# Mutating a helical minibinder against a Deinococcus diphosphokinase

A tryptophan on a helix, with glutamate-rich surface nearby, marks the site examined here on 2-amino-4-hydroxy-6-hydroxymethyldihydropteridine diphosphokinase from Deinococcus. No binding measurements enter this account; every structure and effect is a prediction.

Target sequence: MSLALIALGGNLGDVVSSFQFALDWLDELGTIQGKSSLYRTIPVGVVDAQEDYLNAVVSLETTLVPEELLEELLNIEHARGRERFIKNGARTLDLDLLAYDDLVLNTERLTLPHPRMWERAFVLKPLGDILPDWVHPLKGQKVWEAVSGLDLEGVELEAEVW

Starting 75-residue binder: SEEEEDEEFRRRYEETRAEKQALRRQGERLEAAGADGGASEEEKRRIDRRMEAAYDRMRALAREQKRLVARQAAQ

In silico complex, binder last:
């Protein structure tokens, strides 16, 4: 059994429903050990902002190896995207594998820990909800320490329970 | 026997993994077909239903794999 850290993101319409769809599928791949609060953020680099982004982080205990887990995350994203072709108003669901235990991996398909996770307030803030003492295997820093040094402007609590 | 149960676990686990891989490839082909600009609304609906069925089957296989692992661990 290994512990994976997974980021959820979305910016269109019924985002909470999309996150719940992902969680239902993830629960079939292992056991969800932690689920963060839901945060609202202003997407970086979006000139014609549509709606704010919603972000969360979960931890998943699983027997899947990292590459198998990545494939399942892609399946979830595609399944939710396909459903939106039928319903008016497309829905975006983004799932990112942030970390897998303390594994450091750099392949063509997968870099662990995620190369930008430590720069992203919308990742570290929710990660701190569930694993404040988790240590980045390359930087040697705890999540709560990294959060304390970040600019959290634009990252607001949306809901504690969702 | 324990050896027979272990062989059955390994066999069934590999069968489910292989079927999930095949369903993933089917989903990719269906997605490409639905993205083709020539597909009618009716064709897109049929493609979507087939994709949904493939993803539903993959989820069922994931549930089966989880049960297989739990049974093996309890042994």
């Amino acid at each position: 059994m290994s512990l994976a850290l997974i980021a959820l993101g979305g910016n269109l319409g019924d985002v909470v429903s999309s996150f719940q769809f992902a969680l239902d599928w993830l629960d079939e791949l292992g056991t969800i050990q932690g689920k963060s609060s839901l945060y609202r953020t202003i997407p970086v680099g979006v000139v014609d902002a549509q709606e704010d982004y919603l972000n969360a982080v979960v931890s998943l205990e699983t027997t899947l190896v990292p590459e198998e887990l990545l494939e399942e995350l892609l399946n979830i994203e595609h399944a939710r995207g396909r459903e939106r072709f039928i319903k008016n108003g497309a829905r975006t669901l983004d799932l990112d594998l942030l970390a897998y235990d303390d594994l450091v991996l750099n392949t063509e398909r997968l870099t662990l820990p995620h190369p930008r996770m430590w720069e992203r307030a919308f990742v570290l803030k929710p990660l701190g909800d569930i694993l404040p003492d988790w240590v980045h295997p390359l930087k040697g820093q705890k999540v709560w320490e990294a959060v304390s040094g970040l600019d959290l402007e634009g990252v607001e609590l949306e809901a504690e329970v969702w | 026997s324990e050896e027979e149960e272990d062989e059955e676990f390994r066999r069934r686990y590999e069968e489910t993994r292989a079927e999930k891989q095949a369903l993933r490839r089917q989903g990719e082909r269906l997605e490409a077909a639905g993205a083709d600009g020539g597909a009618s609304e009716e064709e897109k609906r049929r493609i979507d239903r087939r994709m949904e069925a493939a993803y539903d089957r993959m989820r069922a296989l994931a549930r089966e794999q989880k049960r297989l692992v739990a049974r093996q661990a309890a042994q």

The starting binder engaged the site mainly through its second helix. Each variant was built on the incumbent, the best design so far, and compared with it.

## E31I + M51F

Binder E31 grazed target H78, while M51 packed against target R82. Predicted affinity fell when both were replaced. The variant had no reliable pose, so neither mutation could be singled out.

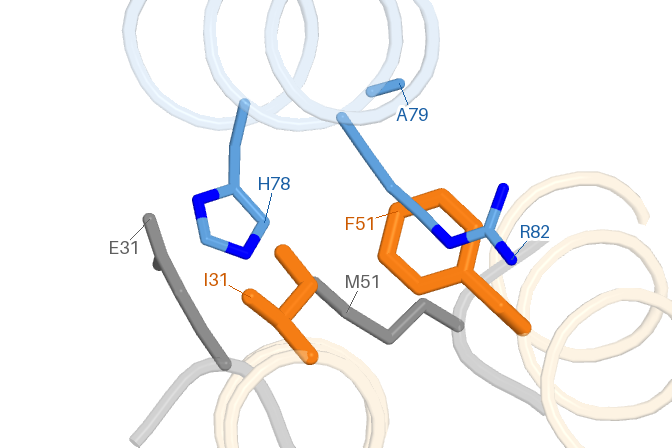
M51F and E31I near target H78, A79 and R82, with old side chains gray, new ones orange and target residues blue. Only one of the repeated predictions is pictured each time, with dashes for its possible hydrogen bonds; only those that persist from model to model count as bonds in the text.

## R45I + A62K

Binder R45 lightly touched target I86, and A62 lay at the edge of target E28 and L29. This pair was computed to be strongly unfavorable. No dependable pose emerged, although a long, charged lysine may fit poorly where alanine had sat beside a leucine.

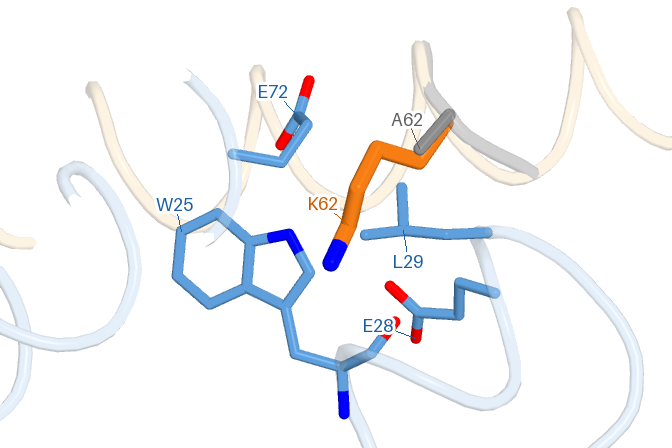
A62K beside target W25, E28, L29 and E72.

## R59N + V69N

Binder R59 packed on target W25 and formed a salt bridge with target E28; V69 brushed target T63. Computed binding went down sharply, leaving the pose uncertain. Asparagine has neither arginine's reach nor its charge, which may have mattered at position 59.

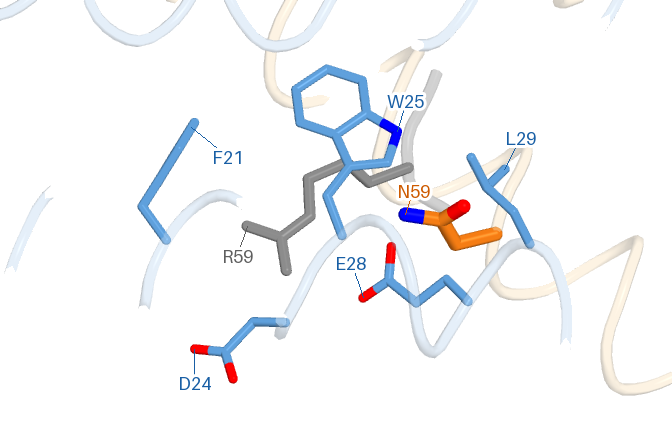
R59N with target F21, D24, W25, E28 and L29.

## R24Y + R59V

Binder R24 loosely touched target E71, L74, N75 and H78, while R59 lay against the target tryptophan. The variant came out far behind in the prediction and could not be placed reliably. Removing two arginines from beside an acidic surface was a plausible cost.

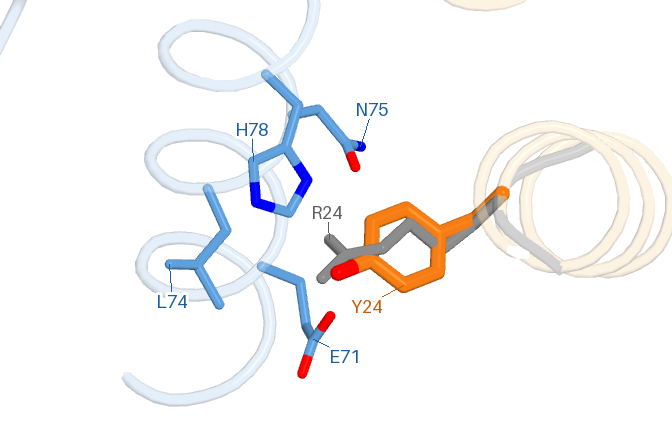
R24Y facing target E71, L74, N75 and H78.

## A35R + R59F

Binder A35 had no steady contact, whereas R59 engaged target W25 and E28. Predicted affinity rose, and the variant became the incumbent.

The new R35 formed a salt bridge with target E83 and packed on target F85. Binder F59 packed on target W25 and E28, trading an ion pair for aromatic contact, and binder R63 also lost its bridge to E28. Either the ring against the tryptophan or the new anchor at position 35 could explain the gain.

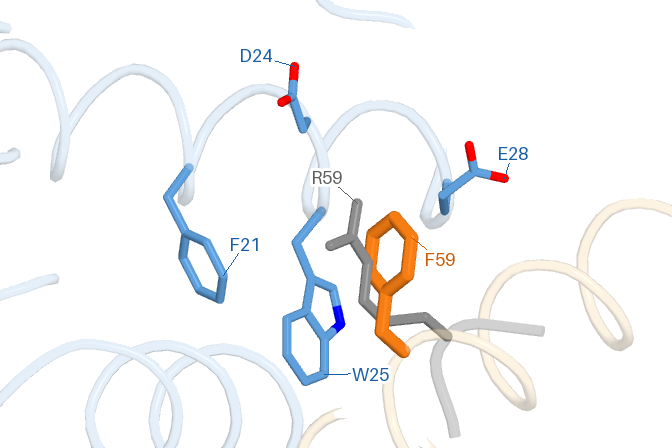
R59F among target F21, D24, W25 and E28.

## K20E + R35H

Binder K20 was salt-bridged to target E72, and R35 to target E83. The mutations were predicted to weaken binding greatly, and no clear pose remained. Both removed a positive charge facing a glutamate, and the first probably turned attraction into repulsion.

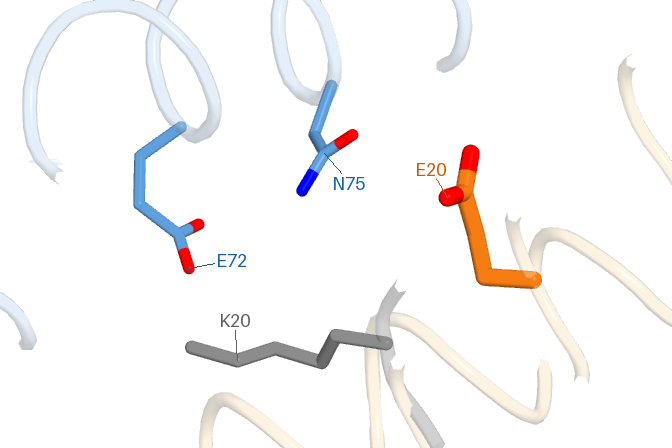
K20E near target E72 and N75.

## R24S + R63Y

In the incumbent, binder R24 hydrogen-bonded to target N75 and R63 packed on target E28. Computed binding went down. The binder adopted a different pose, with S24 grazing target K87 and Y63 packing on target L74 and hydrogen-bonding to the backbone of target R109. The arginines may have helped fix the earlier orientation.

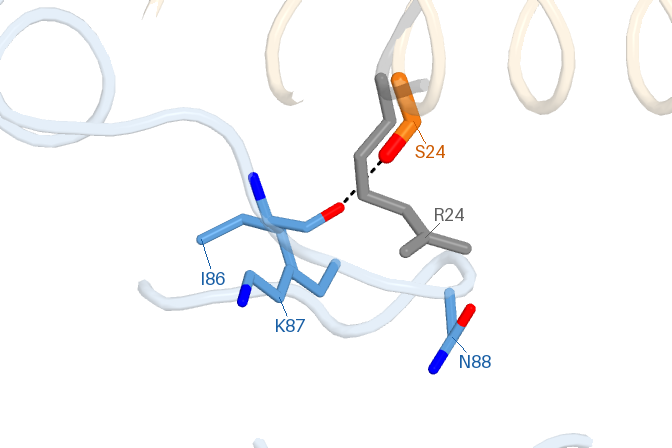
R24S with target I86, K87 and N88.

## E28K + F59L

The binder's own E28 just reached target H78, while F59 packed on target W25 and E28. This combination was computed to be unfavorable. Binder K28 remained marginal, and L59 kept the tryptophan contact but lost the glutamate, which binder R63 bridged again. Leucine may cover this patch less fully than a flat ring does.

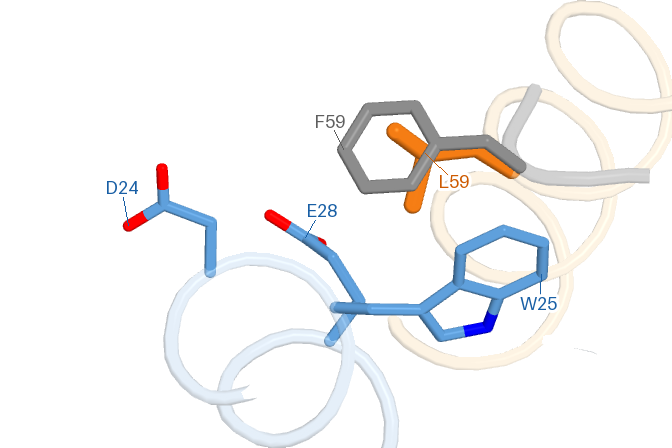
F59L beside target D24, W25 and E28.

## E28D + L30I

Binder E28 and L30 made only glancing contact, with target H78 and F85 respectively. The variant came out behind in the prediction.

Binder D28 gained a salt bridge to target R84, and I30 packed on target F85. However, the bridges from binder R17 to target E68 and from binder K20 to target E72 disappeared. New contacts at the rim apparently did not repay those lost along the acidic helix.

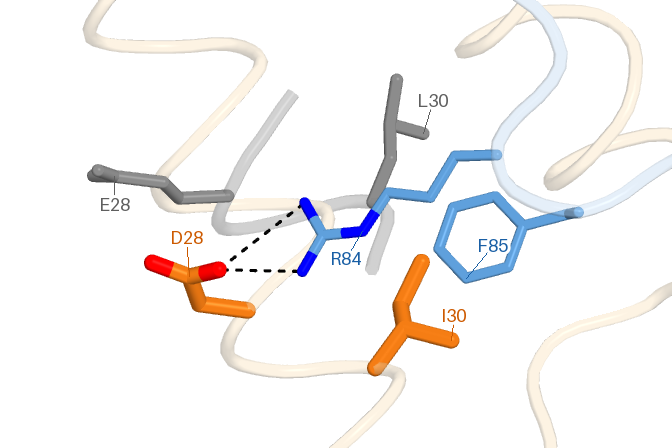
E28D and L30I near target R84 and F85.

## F59M + K66Q

Binder F59 rested on target W25 and E28, while K66 packed on that glutamate and hydrogen-bonded to the backbone of target D27. Predicted affinity fell steeply, with no trustworthy pose. Losing the rigid ring, the positive charge or both could have been responsible.

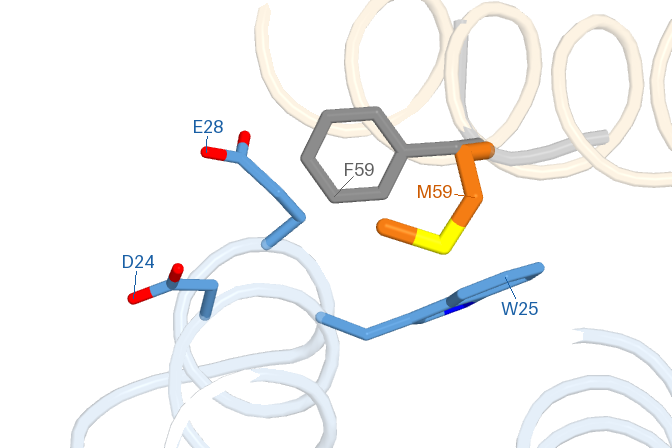
F59M with target D24, W25 and E28.

## R17Y + L30M

Binder R17 formed a salt bridge with target E68, and L30 skimmed target F85. Together the mutations were computed to be highly unfavorable. Binder Y17 packed on target E68 and E71 but could not pair with their charges, and M30 had no steady contact. Packing seemed a poor substitute for charge pairing here.

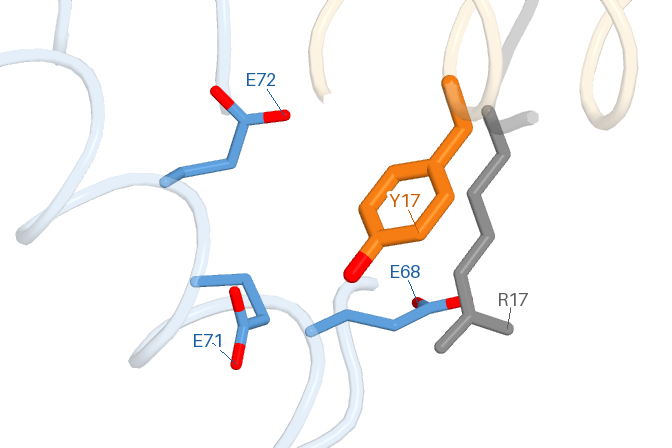
R17Y against target E68, E71 and E72.

## M58V + A62V

Binder M58 packed on target W25 and N75, while A62 lightly touched target W25, E28 and L29. This pair was predicted to strengthen binding and was carried forward.

Binder V58 retained both partners, and V62 now packed on the tryptophan, suggesting that compact hydrophobic side chains fit snugly around it. Elsewhere, binder D48 gained a salt bridge to target R84, and a like-charge approach between binder E31 and target E83 disappeared. These changes may also have contributed.

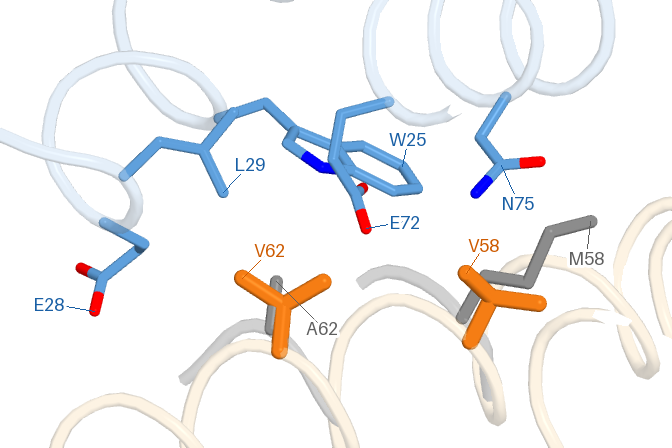
A62V and M58V among target W25, E28, L29, E72 and N75.

## E28W + K66R

Binder E28 now had no steady contact, whereas K66 packed on and formed a salt bridge with target E28. Computed binding went down markedly, and the pose became uncertain. Because arginine preserves the charge, the earlier contacts offered no clear explanation.

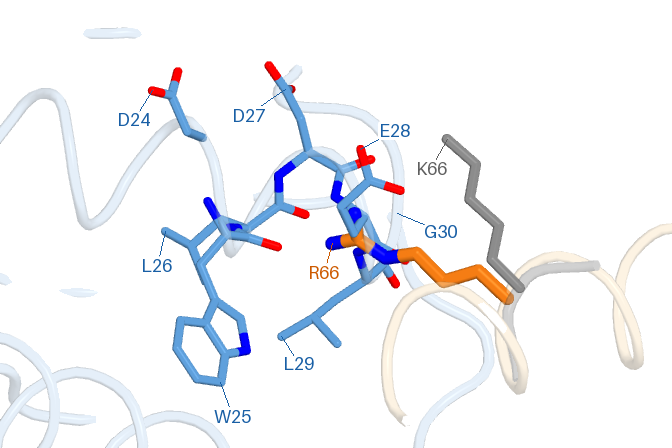
K66R alongside target residues D24 to G30.

## K44H + Y55H

Binder K44 packed on target F85, while Y55 packed on target N75, H78 and A79 and hydrogen-bonded to H78. The variant came out ahead in the prediction and replaced the incumbent.

The pose shifted, with binder H55 packing on target W25 and N75 and H44 only grazing target R82. On the binder's first helix, F9 gained target L64, and R10 gained target E68 and the T63 backbone, while binder R35 and D48 released target R84. The smaller ring at position 55 may have permitted this repositioning, although its effect was not isolated.

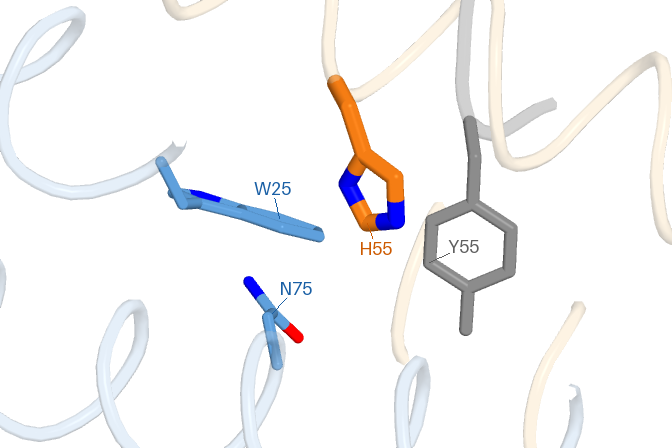
Y55H with target W25 and N75.

## R10N + F59Y

Binder R10 was salt-bridged to target E68 and hydrogen-bonded to the target T63 backbone; F59 packed on target W25, E28 and L29. Predicted affinity fell substantially, and no pose was convincing. Asparagine cannot form the salt bridge, and tyrosine's hydroxyl may have been unwelcome in a largely nonpolar contact.

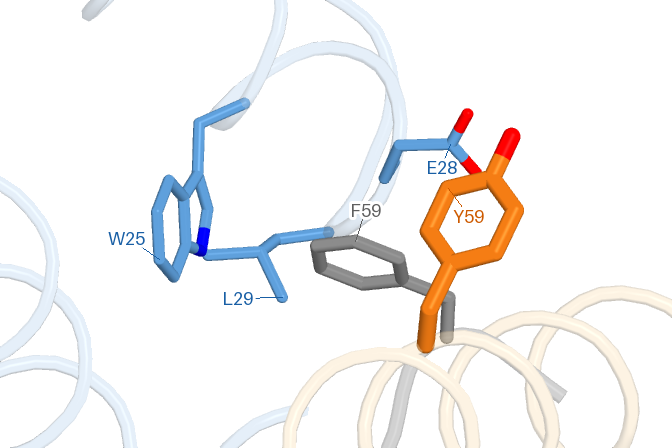
F59Y beside target W25, E28 and L29.

## R24K + D48F

Binder R24 formed a salt bridge with target E71, hydrogen-bonded to N75 and packed on H78, while binder D48 paired with target R82. The variant was predicted to weaken binding severely and lacked a reliable pose. Lysine may not reproduce arginine's network, and phenylalanine cannot supply the acidic partner.

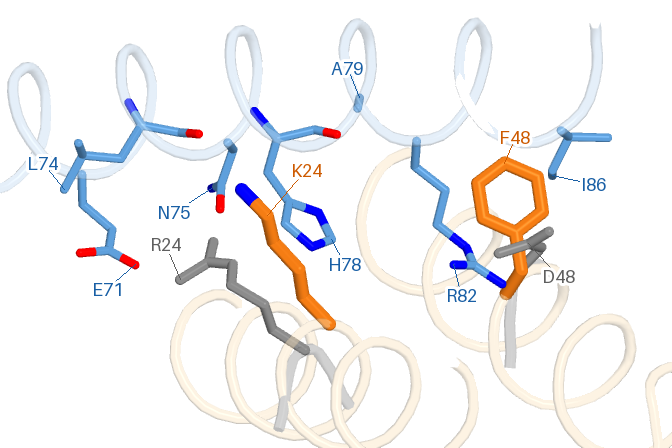
R24K and D48F facing target E71, N75, H78, R82 and I86.

## The final design

The best design combined A35R + R59F, M58V + A62V and K44H + Y55H. It came out far ahead of the start in the prediction, with a confidently modelled interface.

Final sequence: SEEEEDEEFRRRYEETRAEKQALRRQGERLEAAGRDGGASEEEHRRIDRRMEAAHDRVFALVREQKRLVARQAAQ

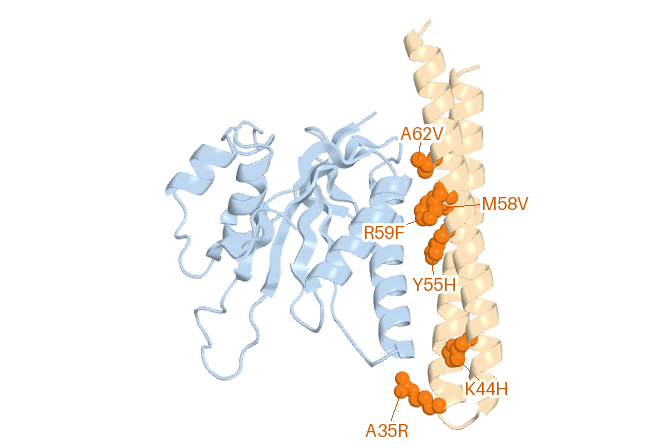
The final complex, with the target pale blue, the binder pale orange and side chains that differ from the start as orange spheres.

## What the target wants from a binder

Because mutations came in pairs, preferences at single positions remain inferences. The predictions favored close packing over target W25 and L29, supplied by binder H55, F59 and V62, with a compact valine at 58. Phenylalanine suited position 59, whereas variants carrying asparagine, valine, leucine, methionine or tyrosine there all lost predicted affinity.

Along the target's acidic helix, the predictions favored long basic side chains: binder R10 for target E68, K20 for E72, and R24 for E71 and N75. Binder Y13, R17 and Q21 filled out this face, and F9 covered target L64. At the flanks, binder D48 paired with target R82 and binder R63 with target E28.

The predictions argued against removing or reversing these charges, placing lysine at binder position 62, or trading central salt bridges for contacts around target R84 and F85. Even conservative replacements of binder R24 and K66 appeared only in variants with much weaker computed binding, so both are best retained.